# Side-chain replacements in a minibinder against a DUF1836 protein

The target is a DUF1836 domain-containing protein from Eubacteriales.

Target sequence: MIRVENYLKGETMKLMRWQEMPDFEIYSDQLLTIVNQQLSFFPIEITNSMINNYVKQKVMPLPVRKKYQKVHIARLIVLSLLKTAYSIEEISKYFKSYPAESDYDRFCDTFEQLWNSDSLTPASPGDVTELLLATVLSKQRALRLLTEKGNIQ

Starting binder sequence: MASEEQRRFWRELLRRFEERLLRLIRSGNASPEQFRRAQRMIRATQAIIRRLDEEEARERRRRRR

The predicted pose of the binder on its target:
């Protein structure tokens, strides 16, 4: 297994928390800058077209006069990670039970615990967030291993 | 219009991104793609800060004492 920590020693994966997010409104290019930097260790790159689509599908709140807020940053981070393994419909159900305004920081804590450990075994089998993230991370590990085996051959 | 809060946020974010890039370089473990992506994000953040600084400069001239 190639260890993620080899990328940034000292260096566990850290996601921006709710309190660190801007208290002011931002434009879509600023939203993309924040989110794409936060997800830079994943093969995920978010575009304006994707944001517009997510708004149409009602998994992202409507912007007001083309401006976005904390909730958009938080939702887009969560959405982008979960979208690697789940449908928009499934993610929409998650947001209804776990609104970003109240649950985003717990999502980040769970992600970091799983990402920075050598184990993807959920510690709390009834914790929906942990189950969803363990699946995301297991999928990414499997795809990485498949690529490495192909290169070795 | 640019506010002090906005400039402070983006300057702090830029500092963190630059520190992360320096650590990535020092580690020797970054792929070329990771390095290029980090540089793109830094340049994007610098562009945001430049626009905010230009807006402030225009606003100060408009308020000319």

Every structure and every effect on binding described here is a computational prediction rather than a measurement.

## Step 1: Trp10Phe

After Trp10Phe, the binder is predicted to hold the target more tightly than the starting design does. In the binder's first helix, Trp10 lies against target Gln30, Thr33 and Ile34. Phenylalanine keeps Gln30 and Ile34 and trades Thr33 for target Phe24, so the smaller, wholly nonpolar ring may fit better between the hydrophobic side chains there. This variant becomes the current lead.

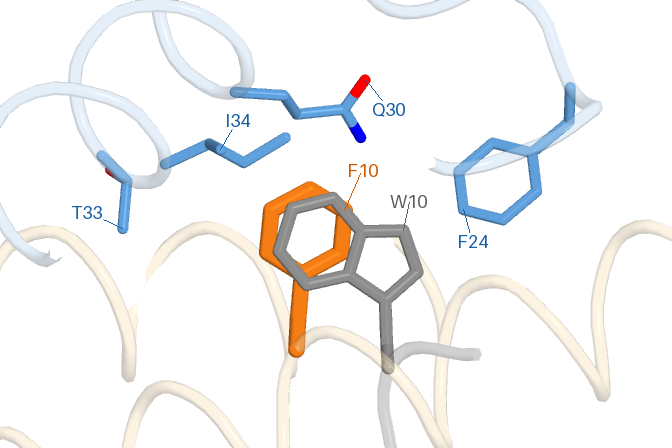
Trp10Phe beside target Phe24, Gln30, Thr33 and Ile34, with the old side chain gray, the new one orange and target residues blue. Dashes in these pictures mark polar contacts in a single prediction; the text goes by what most predictions agree on, which may be fewer bonds.

## Step 2: Phe17Trp and Arg23Ser

The interaction between the target and the Phe17Trp, Arg23Ser variant is predicted to benefit. Binder Phe17 rests on target Thr33, Asn36 and Gln37. Tryptophan, whose ring carries an NH donor, hydrogen-bonds to the side chain and backbone of Thr33 and extends the packing to target Ser40. Binder Ser23 gives up the arginine's contact with target Leu8.

The new hydrogen bonds are a plausible source of the gain, although the replacements are not tested separately. Both are carried forward.

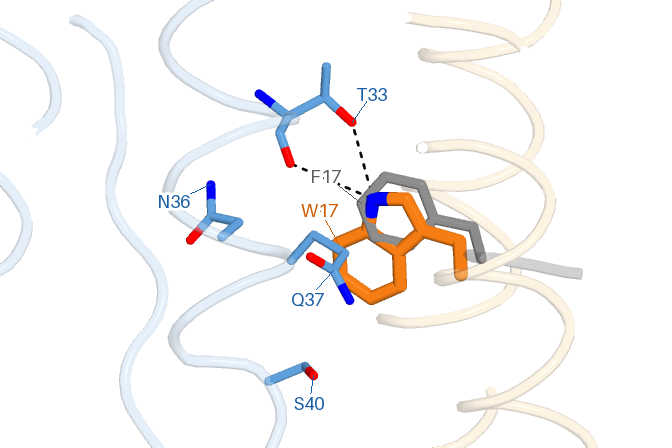
Phe17Trp with target Thr33, Asn36, Gln37 and Ser40.

## Step 3: Glu5Met, Phe9Pro and Gln34Glu

Glu5Met, Phe9Pro and Gln34Glu, when placed in the current lead, shift predicted binding very unfavorably. Binder Phe9 nestles among target Met16, Pro22, Phe24 and Ile34, whereas proline only grazes Phe24 and also tends to disrupt helices. Binder Met5 makes little contact, and binder position 34 is peripheral before and after.

The binder moves, and its Trp17 stops hydrogen-bonding to target Thr33. Losing Phe9 is the likeliest cause, but this combination cannot prove it. None of these replacements is kept.

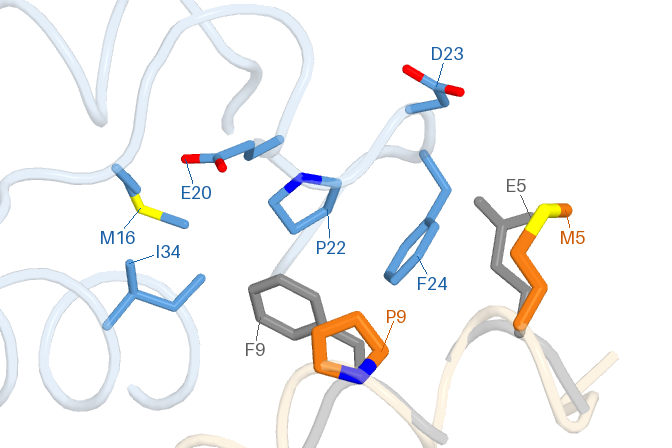
Phe9Pro and Glu5Met with target Met16, Pro22, Asp23, Phe24 and Ile34.

## Step 4: Glu5Lys, Leu13Val and Arg37Phe

With Glu5Lys, Leu13Val and Arg37Phe, predicted binding improves. Binder Glu5 sits near target Asp23, a like charge, and lysine turns that pairing into a salt bridge while still leaning on target Phe24. Binder Val13 keeps the leucine's contacts with target Thr33 and Gln37 but no longer reaches Ile34.

On the binder's second helix, Arg37 hydrogen-bonds to the backbone of target Phe42 and Ile44. Phenylalanine forfeits those bonds and lies against target Asn36 and Glu45. The charge reversal is the easiest benefit to rationalize, but the credit belongs to the group, and all three enter the current lead.

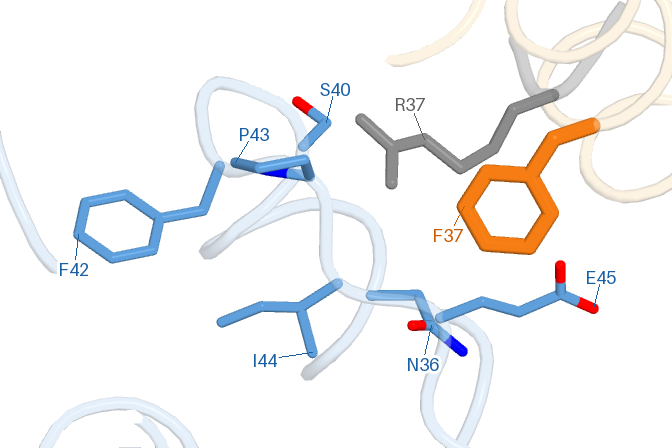
Arg37Phe with target Asn36, Phe42, Ile44 and Glu45.

## Step 5: Phe37Met

I'd call Phe37Met neutral for predicted binding. Methionine covers target Asn36 and Glu45 just as binder Phe37 does, which suggests that this site accepts nonpolar bulk without needing an aromatic ring. The current lead keeps phenylalanine.

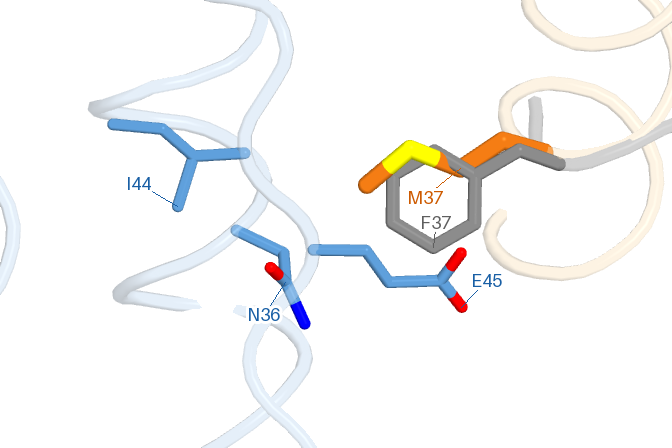
Phe37Met with target Asn36, Ile44 and Glu45.

## Step 6: Trp17His and Arg26Met

After Trp17His and Arg26Met, the binder is expected to hold on about as tightly as the current lead does. Histidine also has a ring NH, and it preserves the hydrogen bonds to target Thr33 and the packing on Gln37, while losing Asn36 and Ser40. Binder position 26 makes no lasting contact with either side chain.

Hydrogen bonding may therefore matter more than ring size at binder position 17. Neither replacement is adopted.

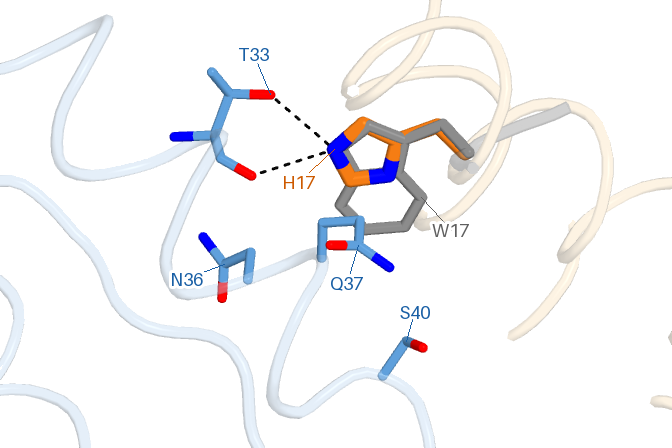
Trp17His with target Thr33, Asn36, Gln37 and Ser40.

## Step 7: Arg20Lys

The modelled interaction between the target and the Arg20Lys variant is essentially unaffected. Like binder Arg20, lysine lies along target Ser40 and hydrogen-bonds to its backbone. Either long, positively charged donor seems to serve, and arginine stays.

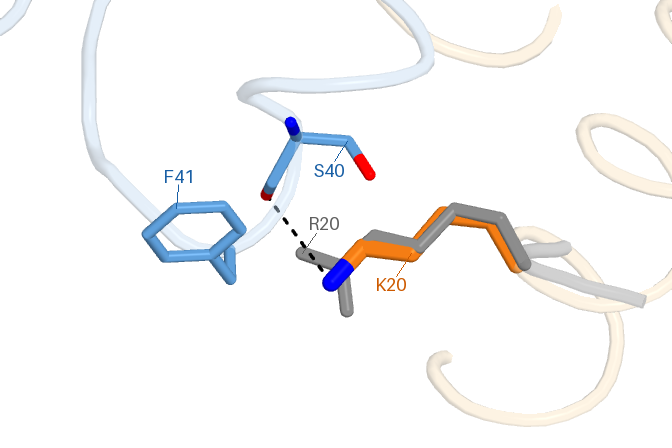
Arg20Lys with target Ser40 and Phe41.

## Step 8: Trp17Phe and Ile48Leu

Trp17Phe and Ile48Leu, introduced together, move predicted binding sharply downward. Binder Phe17 still touches target Asn36 and Gln37 but has no donor for Thr33. On the second helix, binder Leu48 meets target Gln30 and Thr33, where isoleucine meets Asp29 and Gln30. Binder Thr45 also loses its hydrogen bond to target Thr33.

Stripping Thr33 of polar partners is a reasonable explanation, consistent with steps 2 and 6, though the leucine may contribute. The current lead stands.

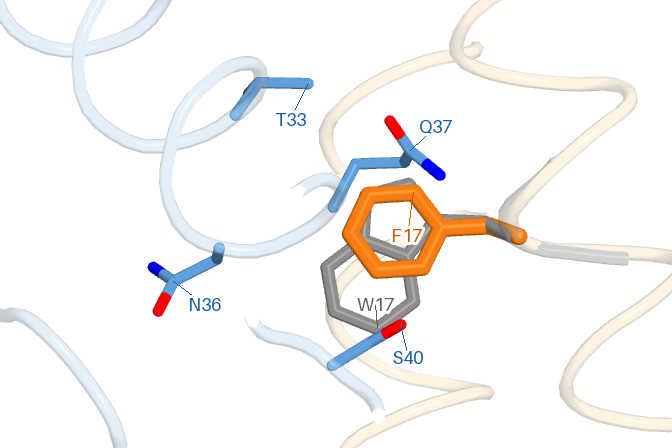
Trp17Phe with target Thr33, Asn36, Gln37 and Ser40.

## Step 9: Phe37Tyr, Arg40Gln and Ile48Gly

With Phe37Tyr, Arg40Gln and Ile48Gly, computed binding deteriorates greatly. Binder Tyr37 retains the phenylalanine's packing and adds a hydrogen bond to target Asn36. However, binder Gln40 loses the arginine's salt bridge to target Glu45, and binder Gly48 has no side chain to cover target Asp29 and Gln30.

The pose changes, loosening the hydrogen bonding around target Thr33. The second helix probably needs at least one of the lost supports, and the variant is set aside.

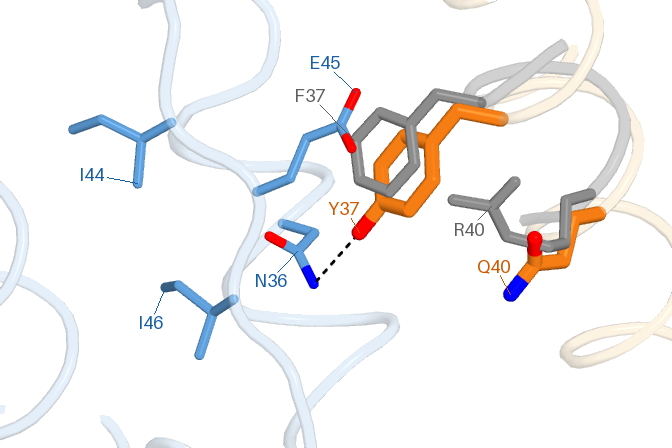
Phe37Tyr and Arg40Gln with target Asn36, Ile44, Glu45 and Ile46.

## Step 10: Phe9Gly, Glu19Asp and Met41Gln

I'd call the combination of Phe9Gly, Glu19Asp and Met41Gln a heavy loser for predicted binding. Glycine vacates the hydrophobic patch that binder Phe9 fills, only brushing target Phe24. Binder position 41 exchanges packing on target Thr33 for a hydrogen bond to target Gln38, while binder position 19 stays out of contact.

The binder settles differently, and its Lys5 slips off target Phe24. Suspicion again falls on position 9, again without isolation, and nothing is carried forward.

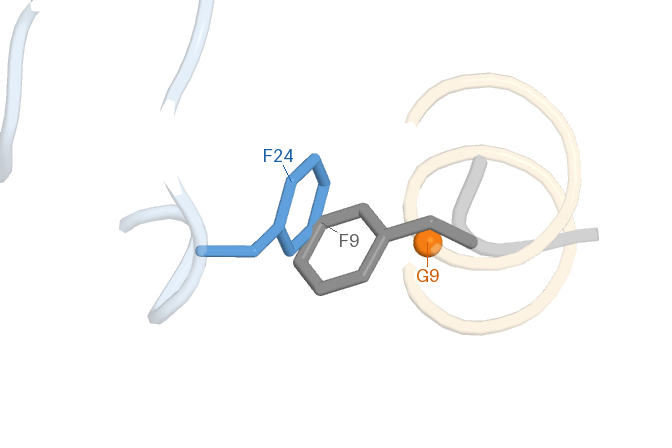
Phe9Gly near target Phe24, with the earlier binder overlaid on the variant's pose.

## Step 11: Gln6Leu, Phe9Asn and Arg26Asn

After Gln6Leu, Phe9Asn and Arg26Asn, the binder is predicted to hold the target far more loosely than the current lead does. The variant cannot be placed reliably, so its contacts are unknown. In the current lead, binder Gln6 and Phe9 both touch target Phe24, and binder Arg26 is uninvolved. A small, polar asparagine would presumably suit the hydrophobic site of Phe9 poorly. The current lead is retained.

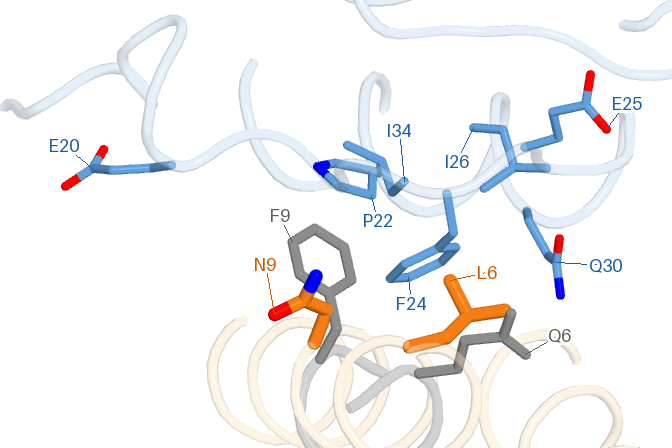
Phe9Asn and Gln6Leu near target Pro22, Phe24, Gln30 and Ile34, with the variant overlaid on the earlier design's pose.

## Step 12: Phe10Tyr, Glu19Ile and Arg20Glu

The predicted interaction between the target and the Phe10Tyr, Glu19Ile, Arg20Glu variant suffers badly. Binder Tyr10 keeps target Phe24, Gln30 and Ile34 but loses Thr33, and its hydroxyl finds no hydrogen bond with the target. Binder Glu20 gains a salt bridge to target Arg3 but cannot donate to the Ser40 backbone as arginine does. Binder position 19 remains out of contact.

An unsatisfied hydroxyl or the missing donor could be responsible. The new salt bridge does not rescue the variant, which is dropped.

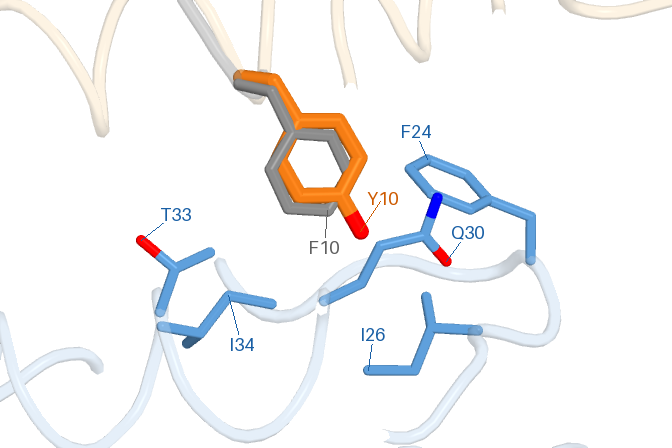
Phe10Tyr with target Phe24, Ile26, Gln30, Thr33 and Ile34.

## Step 13: Trp17Phe and Met41Tyr

Trp17Phe and Met41Tyr, when added to the current lead, shift modelled binding strongly for the worse. Binder Tyr41 keeps the methionine's contact with target Thr33 and adds packing and hydrogen bonds to target Asn36 and Glu45. Binder Phe17, though, again cannot hydrogen-bond to Thr33.

The pose moves, and binder Phe10 and Val13 leave Thr33 too. The missing donor or crowding by the tyrosine may outweigh the added contacts. Neither replacement is kept.

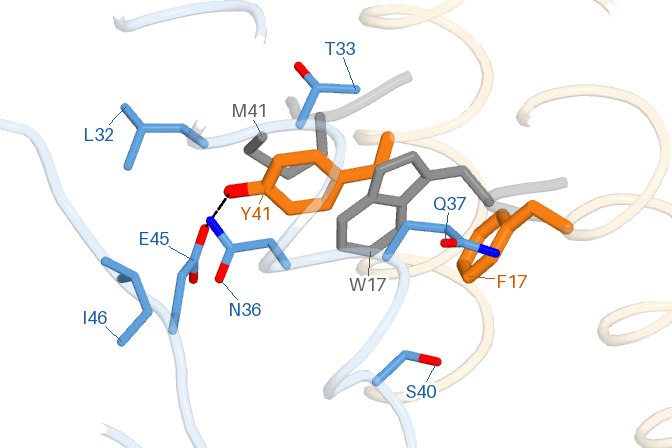
Met41Tyr and Trp17Phe with target Thr33, Asn36, Gln37, Ser40 and Glu45.

## Step 14: Val13Asn and Ser23His

With Val13Asn and Ser23His, predicted binding remains comparable. Binder Asn13 loses the valine's contact with target Gln37 but stays against Thr33 and hydrogen-bonds to it, perhaps an even trade beside a hydroxyl-bearing residue. Binder His23, like serine, has no regular partner on the target. The current lead is unchanged.

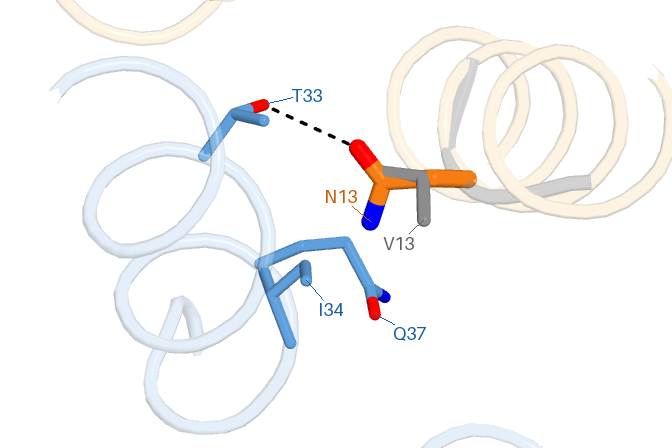
Val13Asn with target Thr33, Ile34 and Gln37.

## Step 15: Ser23Gly

I'd call Ser23Gly a draw for computed binding. Binder Ser23 does not consistently touch the target, and glycine only skims target Leu8, so there appears to be little to gain or lose. Serine stays.

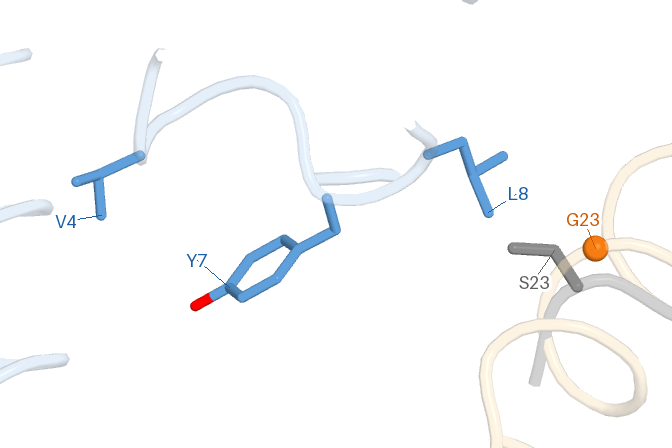
Ser23Gly with target Val4, Tyr7 and Leu8.

## Step 16: Thr45Asn and Leu52His

After Thr45Asn and Leu52His, the binder is expected to grip more loosely than the current lead does. Binder Asn45 preserves the threonine's hydrogen bond to target Thr33, and binder His52 forms one to target Gln30, which leucine hardly reaches. Binder Met41 slides from target Thr33 to Asn36. These contacts do not clearly explain the loss, and the pair is not adopted.

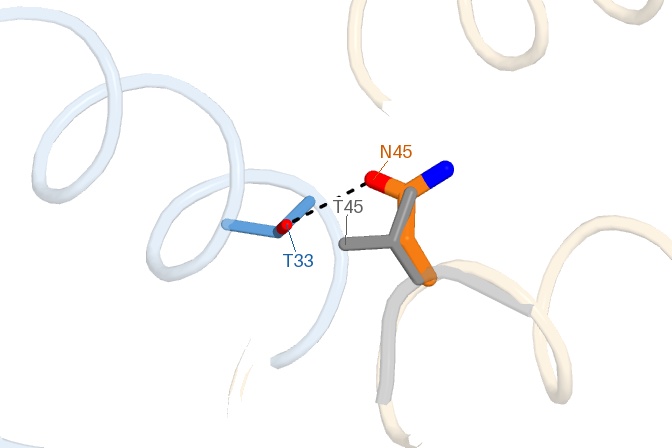
Thr45Asn with target Thr33.

## Step 17: Phe9Leu and Ser27Asn

The interaction between the target and the Phe9Leu, Ser27Asn variant is predicted to suffer. Binder Leu9 still reaches target Pro22 and Phe24 but misses Met16 and Ile34, and binder Phe10 loses Phe24. Binder Asn27 adds only a glancing contact with target Tyr7.

Leucine seems to fill the patch only partly, which would fit a milder loss than in the variants carrying proline, glycine or asparagine there. The current lead stands.

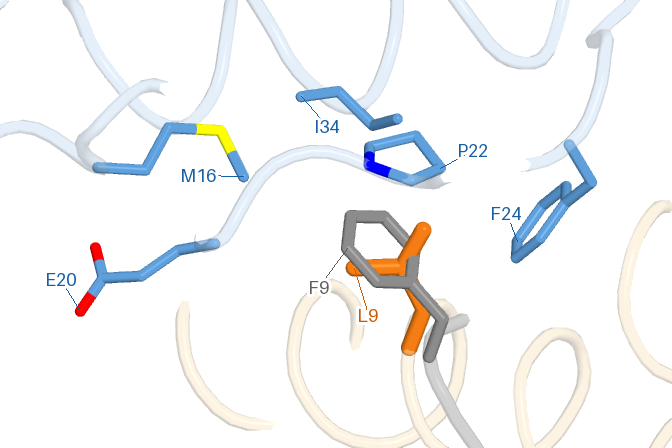
Phe9Leu with target Met16, Pro22, Phe24 and Ile34.

## Step 18: Phe9Ala

Phe9Ala, placed alone in the current lead, shifts predicted binding steeply downward. Alanine touches only target Phe24, abandoning Met16, Pro22 and Ile34, and the binder repositions. This replacement isolates binder position 9. Because alanine favors helices, the loss points to missing hydrophobic packing more than to a disturbed backbone. Phenylalanine stays.

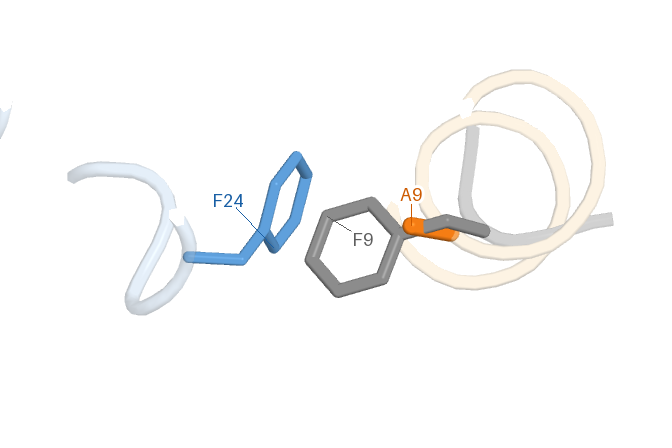
Phe9Ala near target Phe24, with the earlier binder overlaid on the variant's pose.

## Step 19: Lys5Phe, Phe37Ser and Ile48Trp

With Lys5Phe, Phe37Ser and Ile48Trp, modelled binding deteriorates severely. Binder Phe5 loses the salt bridge to target Asp23. Binder Ser37 hydrogen-bonds to target Glu45 but gives up the ring's packing, and bulky binder Trp48 lies on target Tyr27 and Gln30, leaving Asp29.

The pose changes, with binder Phe10, Val13 and Trp17 all losing contacts to target Thr33. The blame cannot be apportioned, and the variant is discarded.

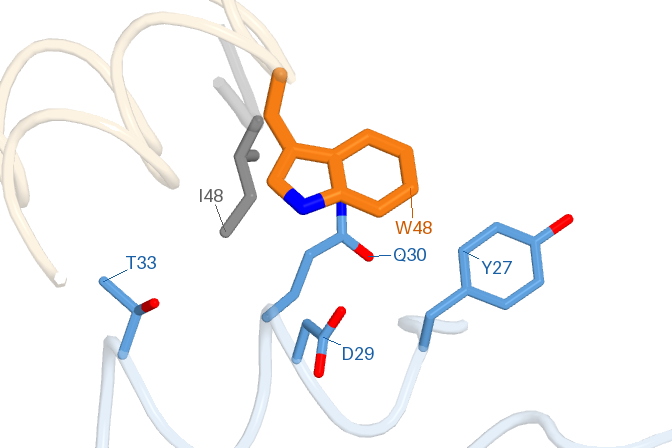
Ile48Trp with target Tyr27, Asp29, Gln30 and Thr33.

## The final design and what the predictions favor

The best design overall comes from step 4 and carries Glu5Lys, Trp10Phe, Leu13Val, Phe17Trp, Arg23Ser and Arg37Phe. It is predicted to bind far better than the starting design, with a confidently modelled interface.

Final binder sequence: MASEKQRRFFREVLRRWEERLLSLIRSGNASPEQFRFAQRMIRATQAIIRRLDEEEARERRRRRR

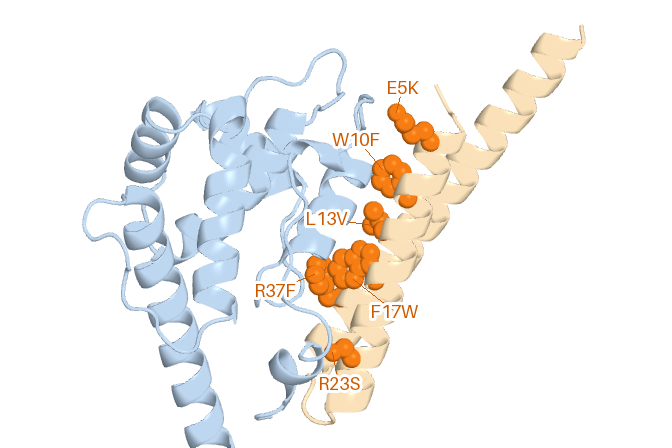
The whole final complex, with the target pale blue, the binder pale orange and the side chains that differ from the start as orange spheres.

Above all, the predictions favor a large hydrophobic ring at binder position 9, filling the patch of target Met16, Pro22, Phe24 and Ile34. Beside it, phenylalanine is preferred to tryptophan at position 10. They also favor a ring with a hydrogen-bond donor, tryptophan or histidine, at binder position 17 facing target Thr33. Binder Val13, Met41 and Thr45 surround that same threonine.

Around this core, the favored design sets positive charges against target acids: binder Lys5 with Asp23, Arg40 with Glu45 and Arg51 with Asp29, though none is tested alone. Binder position 20 takes arginine or lysine for the backbone of target Ser40, position 37 takes phenylalanine or methionine over target Asn36 and Glu45, and position 48 retains isoleucine over target Asp29 and Gln30. Binder position 13 appears to tolerate asparagine, and positions 23 and 26 seem permissive.

The predictions argue against shrinking binder Phe9 and, on evidence from combined replacements, against removing the donor at position 17 or replacing Ile48. They give no support to trading these contacts for new hydrogen bonds or salt bridges elsewhere.